A phenylalanine on a loop of the target, a DUF3783 domain-containing protein from Eubacteriales, lies at the heart of the site where this nanobody is modelled to bind. All structures and outcomes here come from computational prediction, and none is measured.

Target sequence: MANNAHILLFHVESLKAAHIESLCKNLSIRTSRIKLADYSQKLAYLAGIPGFLREDTDYTGPEFPSEMMVFANMADMLDQFLSEYKKSGIPPIGLKAVITPHNIFWSAADLYEELFKEHQAFQKK

Starting nanobody: QVQLQESGGGLVQAGGSLRLSCTTSGRTSSIVIISWFRQAPGEEREFVGAIRLDNGRTYYADSVKGRFTISRDNAKNTFYLQMNSLKTEDTAVYYCAAFVAVSPNWMNDWDLYWGQGTQVTVSS

In silico complex, binder last:
């Protein structure tokens, strides 16, 4: 696949998001701050895959309770990004996912719900 | 390599139906999603729908939900797009596309392969 690494940010405070964007710029990684109204859109659309158009329905649910960071098309850059993120001192984001063939047609809201359930499962052990 | 060949396009009256076929060949075991896109003259290529091969679940763009259906002939590596209640705005070149897993790792691991396209023209 093309070397077109992209990170999607959900519910990340503006100053923190700017620090993440600066880190990504240094690594040649694109970033997008996803607006609340777009949480119902398919991940393929949010990641900017050609041919996926915005659907007319706005998201009407609540803001996600936690930050979420979603990785698209990272190839070999994911480990480098996570290492640089840790060195940067930017506070961590707990809910992280990679866009895969399994989830690419899910909405961001569906992805968040799934990540939250998985996170809760780890906490109950 | 994966190769895709569409067929079944043609001219149809508005309100009519048409079925497109997509035949896959090559390293087809690596295909994880078969999808349909379309492109009208002067417009960007647009997602129409997809089927996941592991569980058969289908997904559609809002513009075609309820009118278009994707199905699979398991014996023949062939996928169908059934188009009902056609409208003039459905006029386009329709492309079959395959999302192909590059490795078994779930991270960052897919390519998109395209067929050559088949013309569908819906007249009023």
């Amino acid at each position: 696949m093309a070397n077109n690494a992209h990170i999607l940010l959900f519910h990340v405070e503006s100053l923190k998001a700017a620090h993440i964007e600066s880190l990504c710029k240094n690594l040649s990684i694109r970033t997008s701050r996803i607006k609340l109204a777009d949480y119902s859109q398919k991940l393929a659309y949010l990641a900017g895959i050609p041919g996926f158009l915005r659907e007319d329905t706005d998201y009407t649910g609540p803001e996600f309770p936690s930050e979420m960071m979603v990785f698209a098309n990272m190839a070999d850059m994911l480990d480098q990004f996570l290492s640089e993120y840790k060195k940067s001192g930017i506070p961590p984001i707990g809910l992280k996912a990679v866009i895969t063939p399994h989830n690419i047609f899910w909405s961001a809201a569906d992805l968040y719900e799934e990540l939250f359930k998985e996170h809760q499962a780890f906490q109950k052990k | 390599q994966v190769q895709l060949q569409e067929s079944g396009g043609g001219l149809v009256q508005a309100g009519g139906s048409l079925r497109l076929s997509c035949t896959t060949s090559g390293r087809t075991s690596s295909i994880v999603i078969i999808s349909w896109f379309r492109q009208a003259p002067g417009e960007e290529r647009e997602f129409v729908g997809a089927i996941r091969l592991d569980n058969g679940r289908t997904y559609y763009a809002d513009s075609v939900k309820g009118r278009f259906t994707i199905s699979r002939d398991n014996a023949k590596n062939t996928f169908y797009l059934q188009m009902n209640s056609l409208k003039t705005e459905d006029t386009a070149v329709y492309y079959c596309a395959a999302f192909v897993a590059v490795s078994p790792n779930w991270m960052n691991d897919w390519d998109l392969y395209w067929g050559q396209g088949t013309q569908v023209t819906v007249s009023s």

Residues are numbered sequentially along each chain, without an antibody numbering scheme. That phenylalanine is target Phe105, initially surrounded by binder Ile33, Phe47, Ala50 and Tyr59. The binder meets the target with both its framework and its three variable loops, CDR1 to CDR3. Each mutant is made from, and compared with, the best design so far, called the working design.

Q: Is the Asn108Tyr mutant a better binder than the starting design?

A: No, they are predicted to be on par. In CDR3, Asn108 rests against target Met74 and Ala75 and hydrogen-bonds to the Ala75 backbone. Tyrosine bonds to both residues backbone to backbone and reaches target Leu78 and Val98. The rearrangement brings no evident gain, so Asn108 stays.

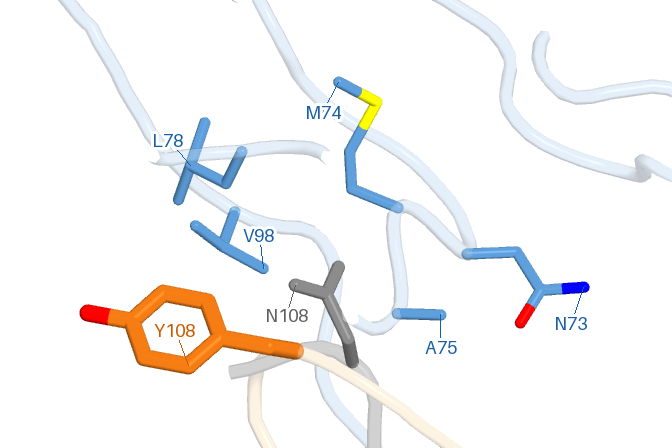
Asn108Tyr near target Asn73, Met74, Ala75, Leu78 and Val98, with the old side chain gray, the new one orange and the target residues blue. In every panel, a dashed line is a polar contact in that particular model; the text follows the consensus of the predictions, so the two can differ.

Q: Is Val32Leu expected to enhance or reduce affinity?

A: It is expected to do neither. Valine and the longer leucine both lean on target Pro101 from CDR1, and the extra carbon finds no new partner. Val32 remains.

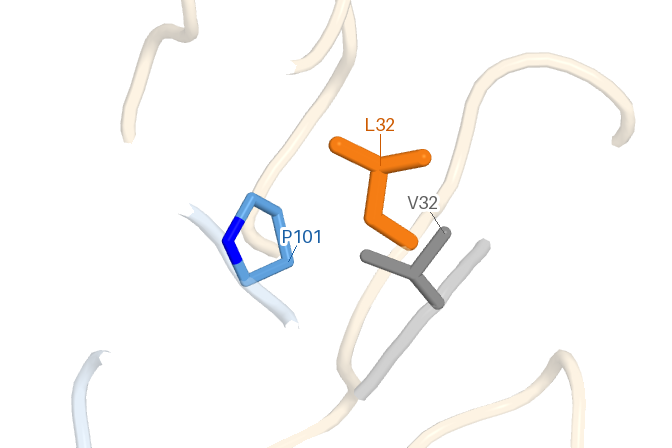
Val32Leu beside target Pro101.

Q: Is Asp111Glu beneficial, detrimental or neutral?

A: Neutral, by prediction. Neither acid holds a steady contact with the target from this CDR3 position, which may be why length matters little. Asp111 is kept.

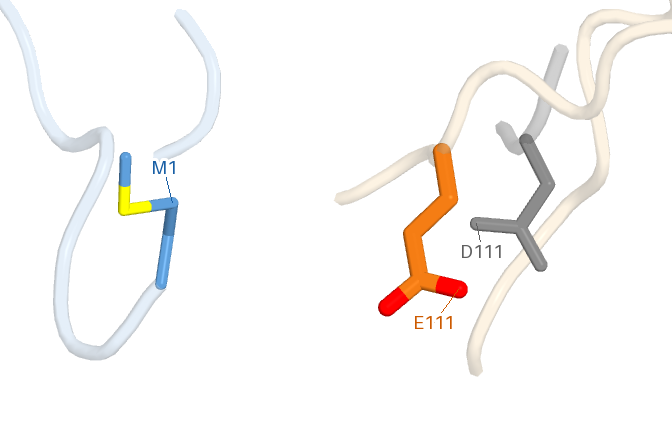
Asp111Glu with target Met1.

Q: What does Phe99Glu do to binding strength?

A: Predicted binding strength falls sharply. Phe99, in CDR3, only grazes target Ile104, yet with glutamate the binder cannot be placed reliably. So light a contact does not explain the loss. The ring may support the binder's own loop, in a place where a charge is costly to bury. Phe99 stays.

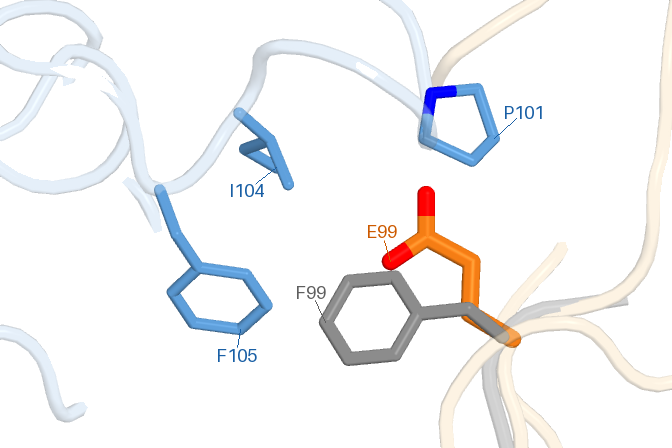
Phe99Glu near target Pro101, Ile104 and Phe105.

Q: Is Ile33Trp a tighter or looser binder than the working design?

A: Looser, as modelled. Ile33 in CDR1 fits against target Pro101 and Phe105, whereas the mutant has no dependable bound arrangement. Tryptophan's double ring is probably too bulky for that space, and it is not adopted.

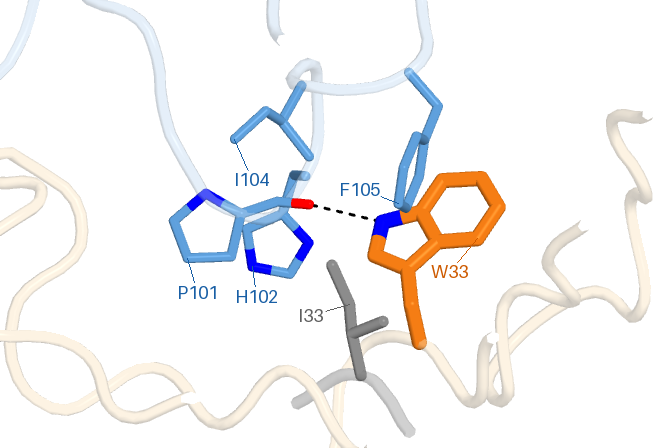
Ile33Trp with target Pro101, His102, Ile104 and Phe105.

Q: Does the nanobody bind better with Ile33Glu?

A: No, it is predicted to bind far worse. Isoleucine's packing against target Pro101 and Phe105 gives way to an uncertain complex. Those nonpolar rings offer a carboxylate little in exchange for the water it would shed, a likely reason for the large loss. Ile33 remains.

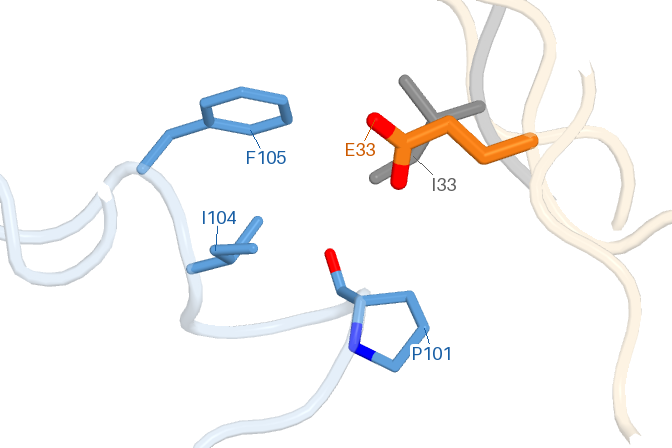
Ile33Glu with target Pro101, Ile104 and Phe105.

Q: Does Asp111Gln make a better binder than the working design?

A: No, the two are computed to be about level. Glutamine, like aspartate, finds no lasting partner on the target. Together with the glutamate mutant, this suggests that neither charge nor exact length is important here. Asp111 stays.

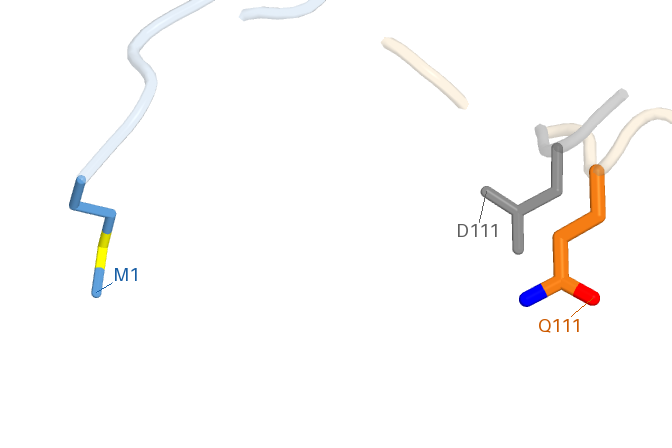
Asp111Gln with target Met1.

Q: Should Ala50Val raise or lower affinity?

A: It is expected to lower it. The methyl group of Ala50, in CDR2, sits against target Phe105, and with valine no convincing placement emerges. A branched side chain plausibly takes up room that the target's ring needs, so alanine is retained.

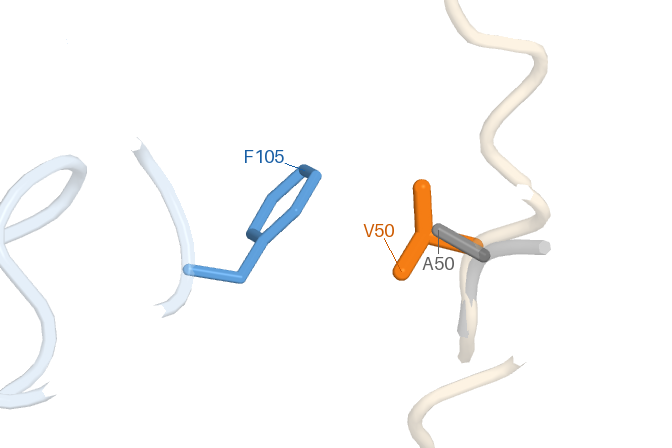
Ala50Val beside target Phe105.

Q: Is Ile33Phe helpful, harmful or neutral?

A: Harmful, according to the prediction. Where isoleucine meets target Pro101 and Phe105, phenylalanine leaves the binding geometry unresolved. Both aromatic substitutions fare worse and glutamate much worse, suggesting that the position needs a nonpolar side chain of moderate size. Ile33 is kept.

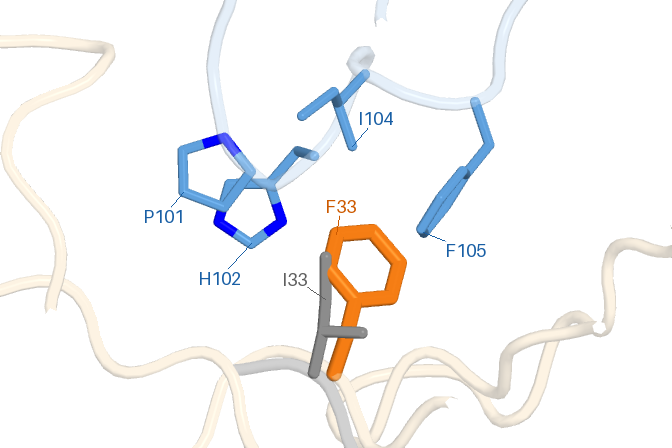
Ile33Phe with target Pro101, His102, Ile104 and Phe105.

Q: How does Arg52Ile affect binding strength?

A: Computed binding strength rises greatly. Arg52 in CDR2 lies against target His102 and hydrogen-bonds to its side chain and backbone. Isoleucine gives up those bonds but keeps the packing, and binder Asp54 now touches His102 too. A compact nonpolar side chain may let the loop settle around the histidine better than a long, charged one does. Ile52 enters the working design.

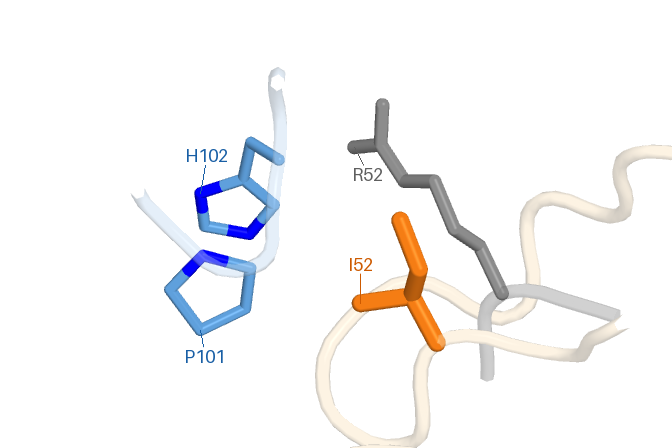
Arg52Ile beside target Pro101 and His102.

Q: Does Asp54Leu tighten or loosen binding relative to this new working design?

A: It loosens the predicted binding. Asp54 in CDR2 both touches and hydrogen-bonds to target His102. Leucine keeps no steady hold on the target, and binder Ile52 loses its contact with His102 as well, so the two positions appear to work together. Asp54 remains.

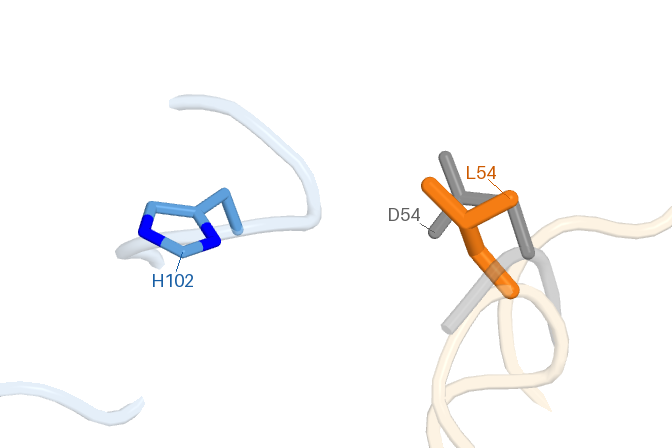
Asp54Leu with target His102.

Q: Is binding better with Asp54Asn?

A: No, it is modelled as worse. Asparagine is close to aspartate in shape and can form hydrogen bonds, yet it too loses target His102, as does binder Ile52. Since both uncharged replacements fall short, the carboxylate itself probably matters. Asp54 stays.

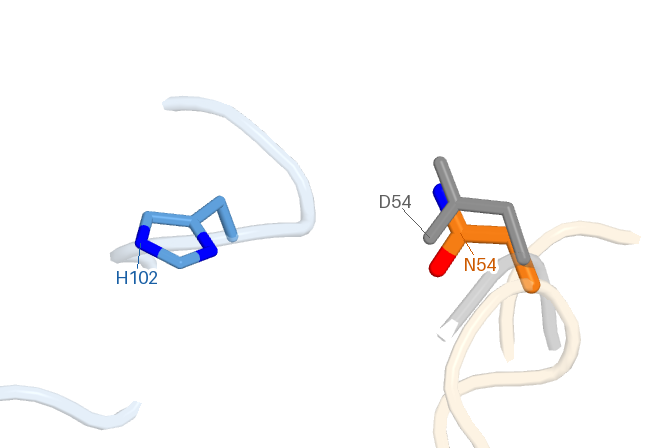
Asp54Asn with target His102.

Q: Is the Trp110Met mutant a better binder than the working design?

A: Yes, it is predicted to be better. In the working design, Trp110 of CDR3 contacts target Asn73, Ile99 and Ile104, with a backbone hydrogen bond to Asn73. Methionine lies against target Pro101 instead, while binder Trp106 gains contact with target Asp76. The smaller side chain may allow CDR3 to seat more comfortably. Met110 is carried forward.

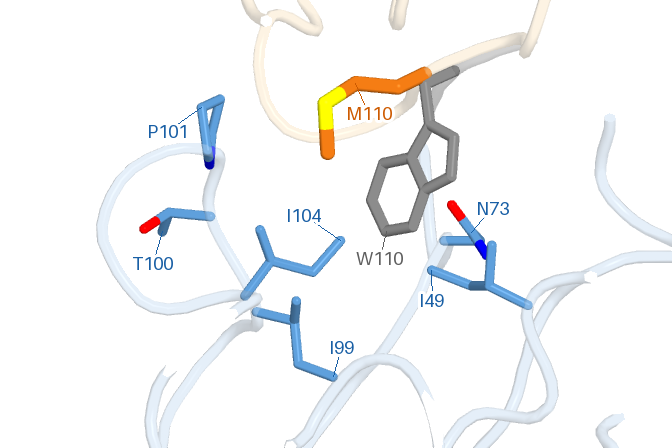
Trp110Met among target Ile49, Asn73, Ile99, Thr100, Pro101 and Ile104.

Q: Is Met110Phe likely to enhance or reduce affinity?

A: Neither is expected. Methionine's contact with target Pro101 is exchanged for a light brush against target Asn73 and Ile104. Being smaller than tryptophan may therefore count for more here than any particular contact. The working design keeps Met110.

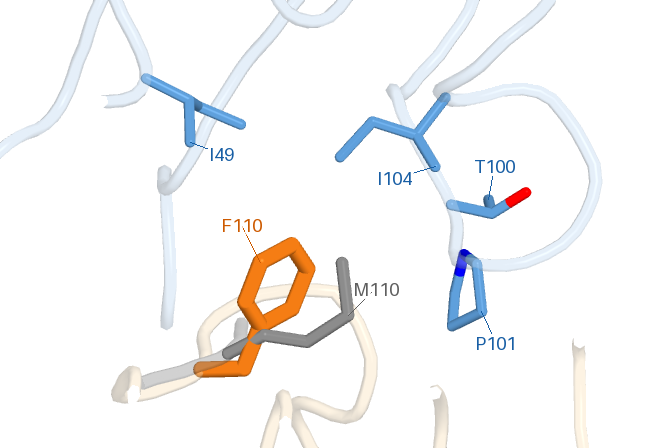
Met110Phe near target Ile49, Thr100, Pro101 and Ile104.

Q: Does Phe99Met count as beneficial, detrimental or neutral?

A: Detrimental, as computed. Binder Phe99 now rests on target Phe52, and methionine does the same. The difference appears elsewhere in CDR3, where binder Trp106 leaves target Ala75 and Asp76 for Pro101. As with the glutamate mutant, one reading is that the rigid ring helps hold the loop in shape. Phe99 is retained.

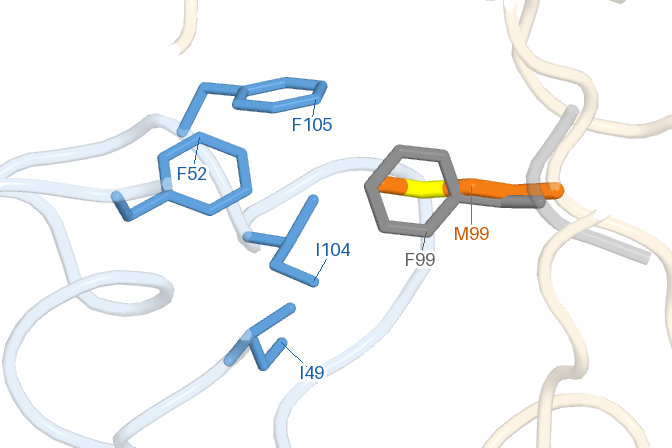
Phe99Met near target Ile49, Phe52, Ile104 and Phe105.

Q: What is the effect of Met107Pro on binding strength?

A: Predicted binding strength increases. Both side chains only skim target Pro101 from CDR3, so direct contacts do not explain the gain. Proline may stiffen the loop in a useful shape. Elsewhere, binder Asp62 loses its packing and backbone hydrogen bond with target Glu55, though the two negative charges remain close. Pro107 joins the working design.

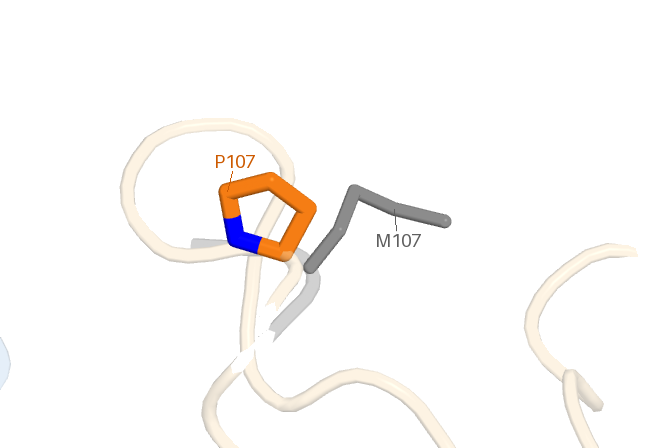
Close-up of Met107Pro, with no target residue near enough to be drawn.

The best design overall combines Arg52Ile, Met107Pro and Trp110Met. It is predicted to bind far better than the starting nanobody, and its interface is modelled with confidence.

Final sequence: QVQLQESGGGLVQAGGSLRLSCTTSGRTSSIVIISWFRQAPGEEREFVGAIILDNGRTYYADSVKGRFTISRDNAKNTFYLQMNSLKTEDTAVYYCAAFVAVSPNWPNDMDLYWGQGTQVTVSS

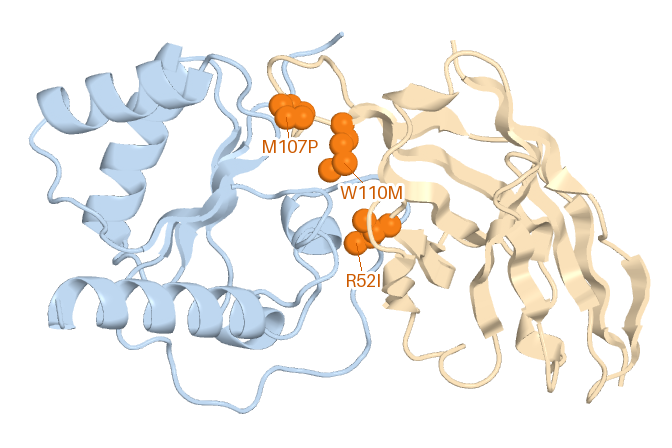
The whole final complex, with the target pale blue, the binder pale orange and the side chains that differ from the start shown as orange spheres.

For this target, the predictions favor a close nonpolar fit around its Pro101 and Phe105. On the binder, that means a medium-sized aliphatic residue at 33, a small one at 50 and phenylalanine at 99. Binder Phe47 and Tyr59 complete the enclosure, while Phe37 and Phe47 cover target Gly51 and Phe52, although no mutant tests these aromatic residues.

At target His102, the favored pairing is binder Ile52 for packing and Asp54 for a charged hydrogen bond. In CDR3, the predictions prefer proline at 107 and methionine at 110, where phenylalanine does about as well, with binder Trp106 lying against target Ala75 and Asp76. Binder positions 32, 108 and 111 tolerate the substitutions tried without gaining from them. The choices to avoid, as modelled, are glutamate at 33 or 99 above all, along with arginine at 52, aromatic bulk at 33, valine at 50, loss of the acid at 54, methionine at 99 and tryptophan at 110.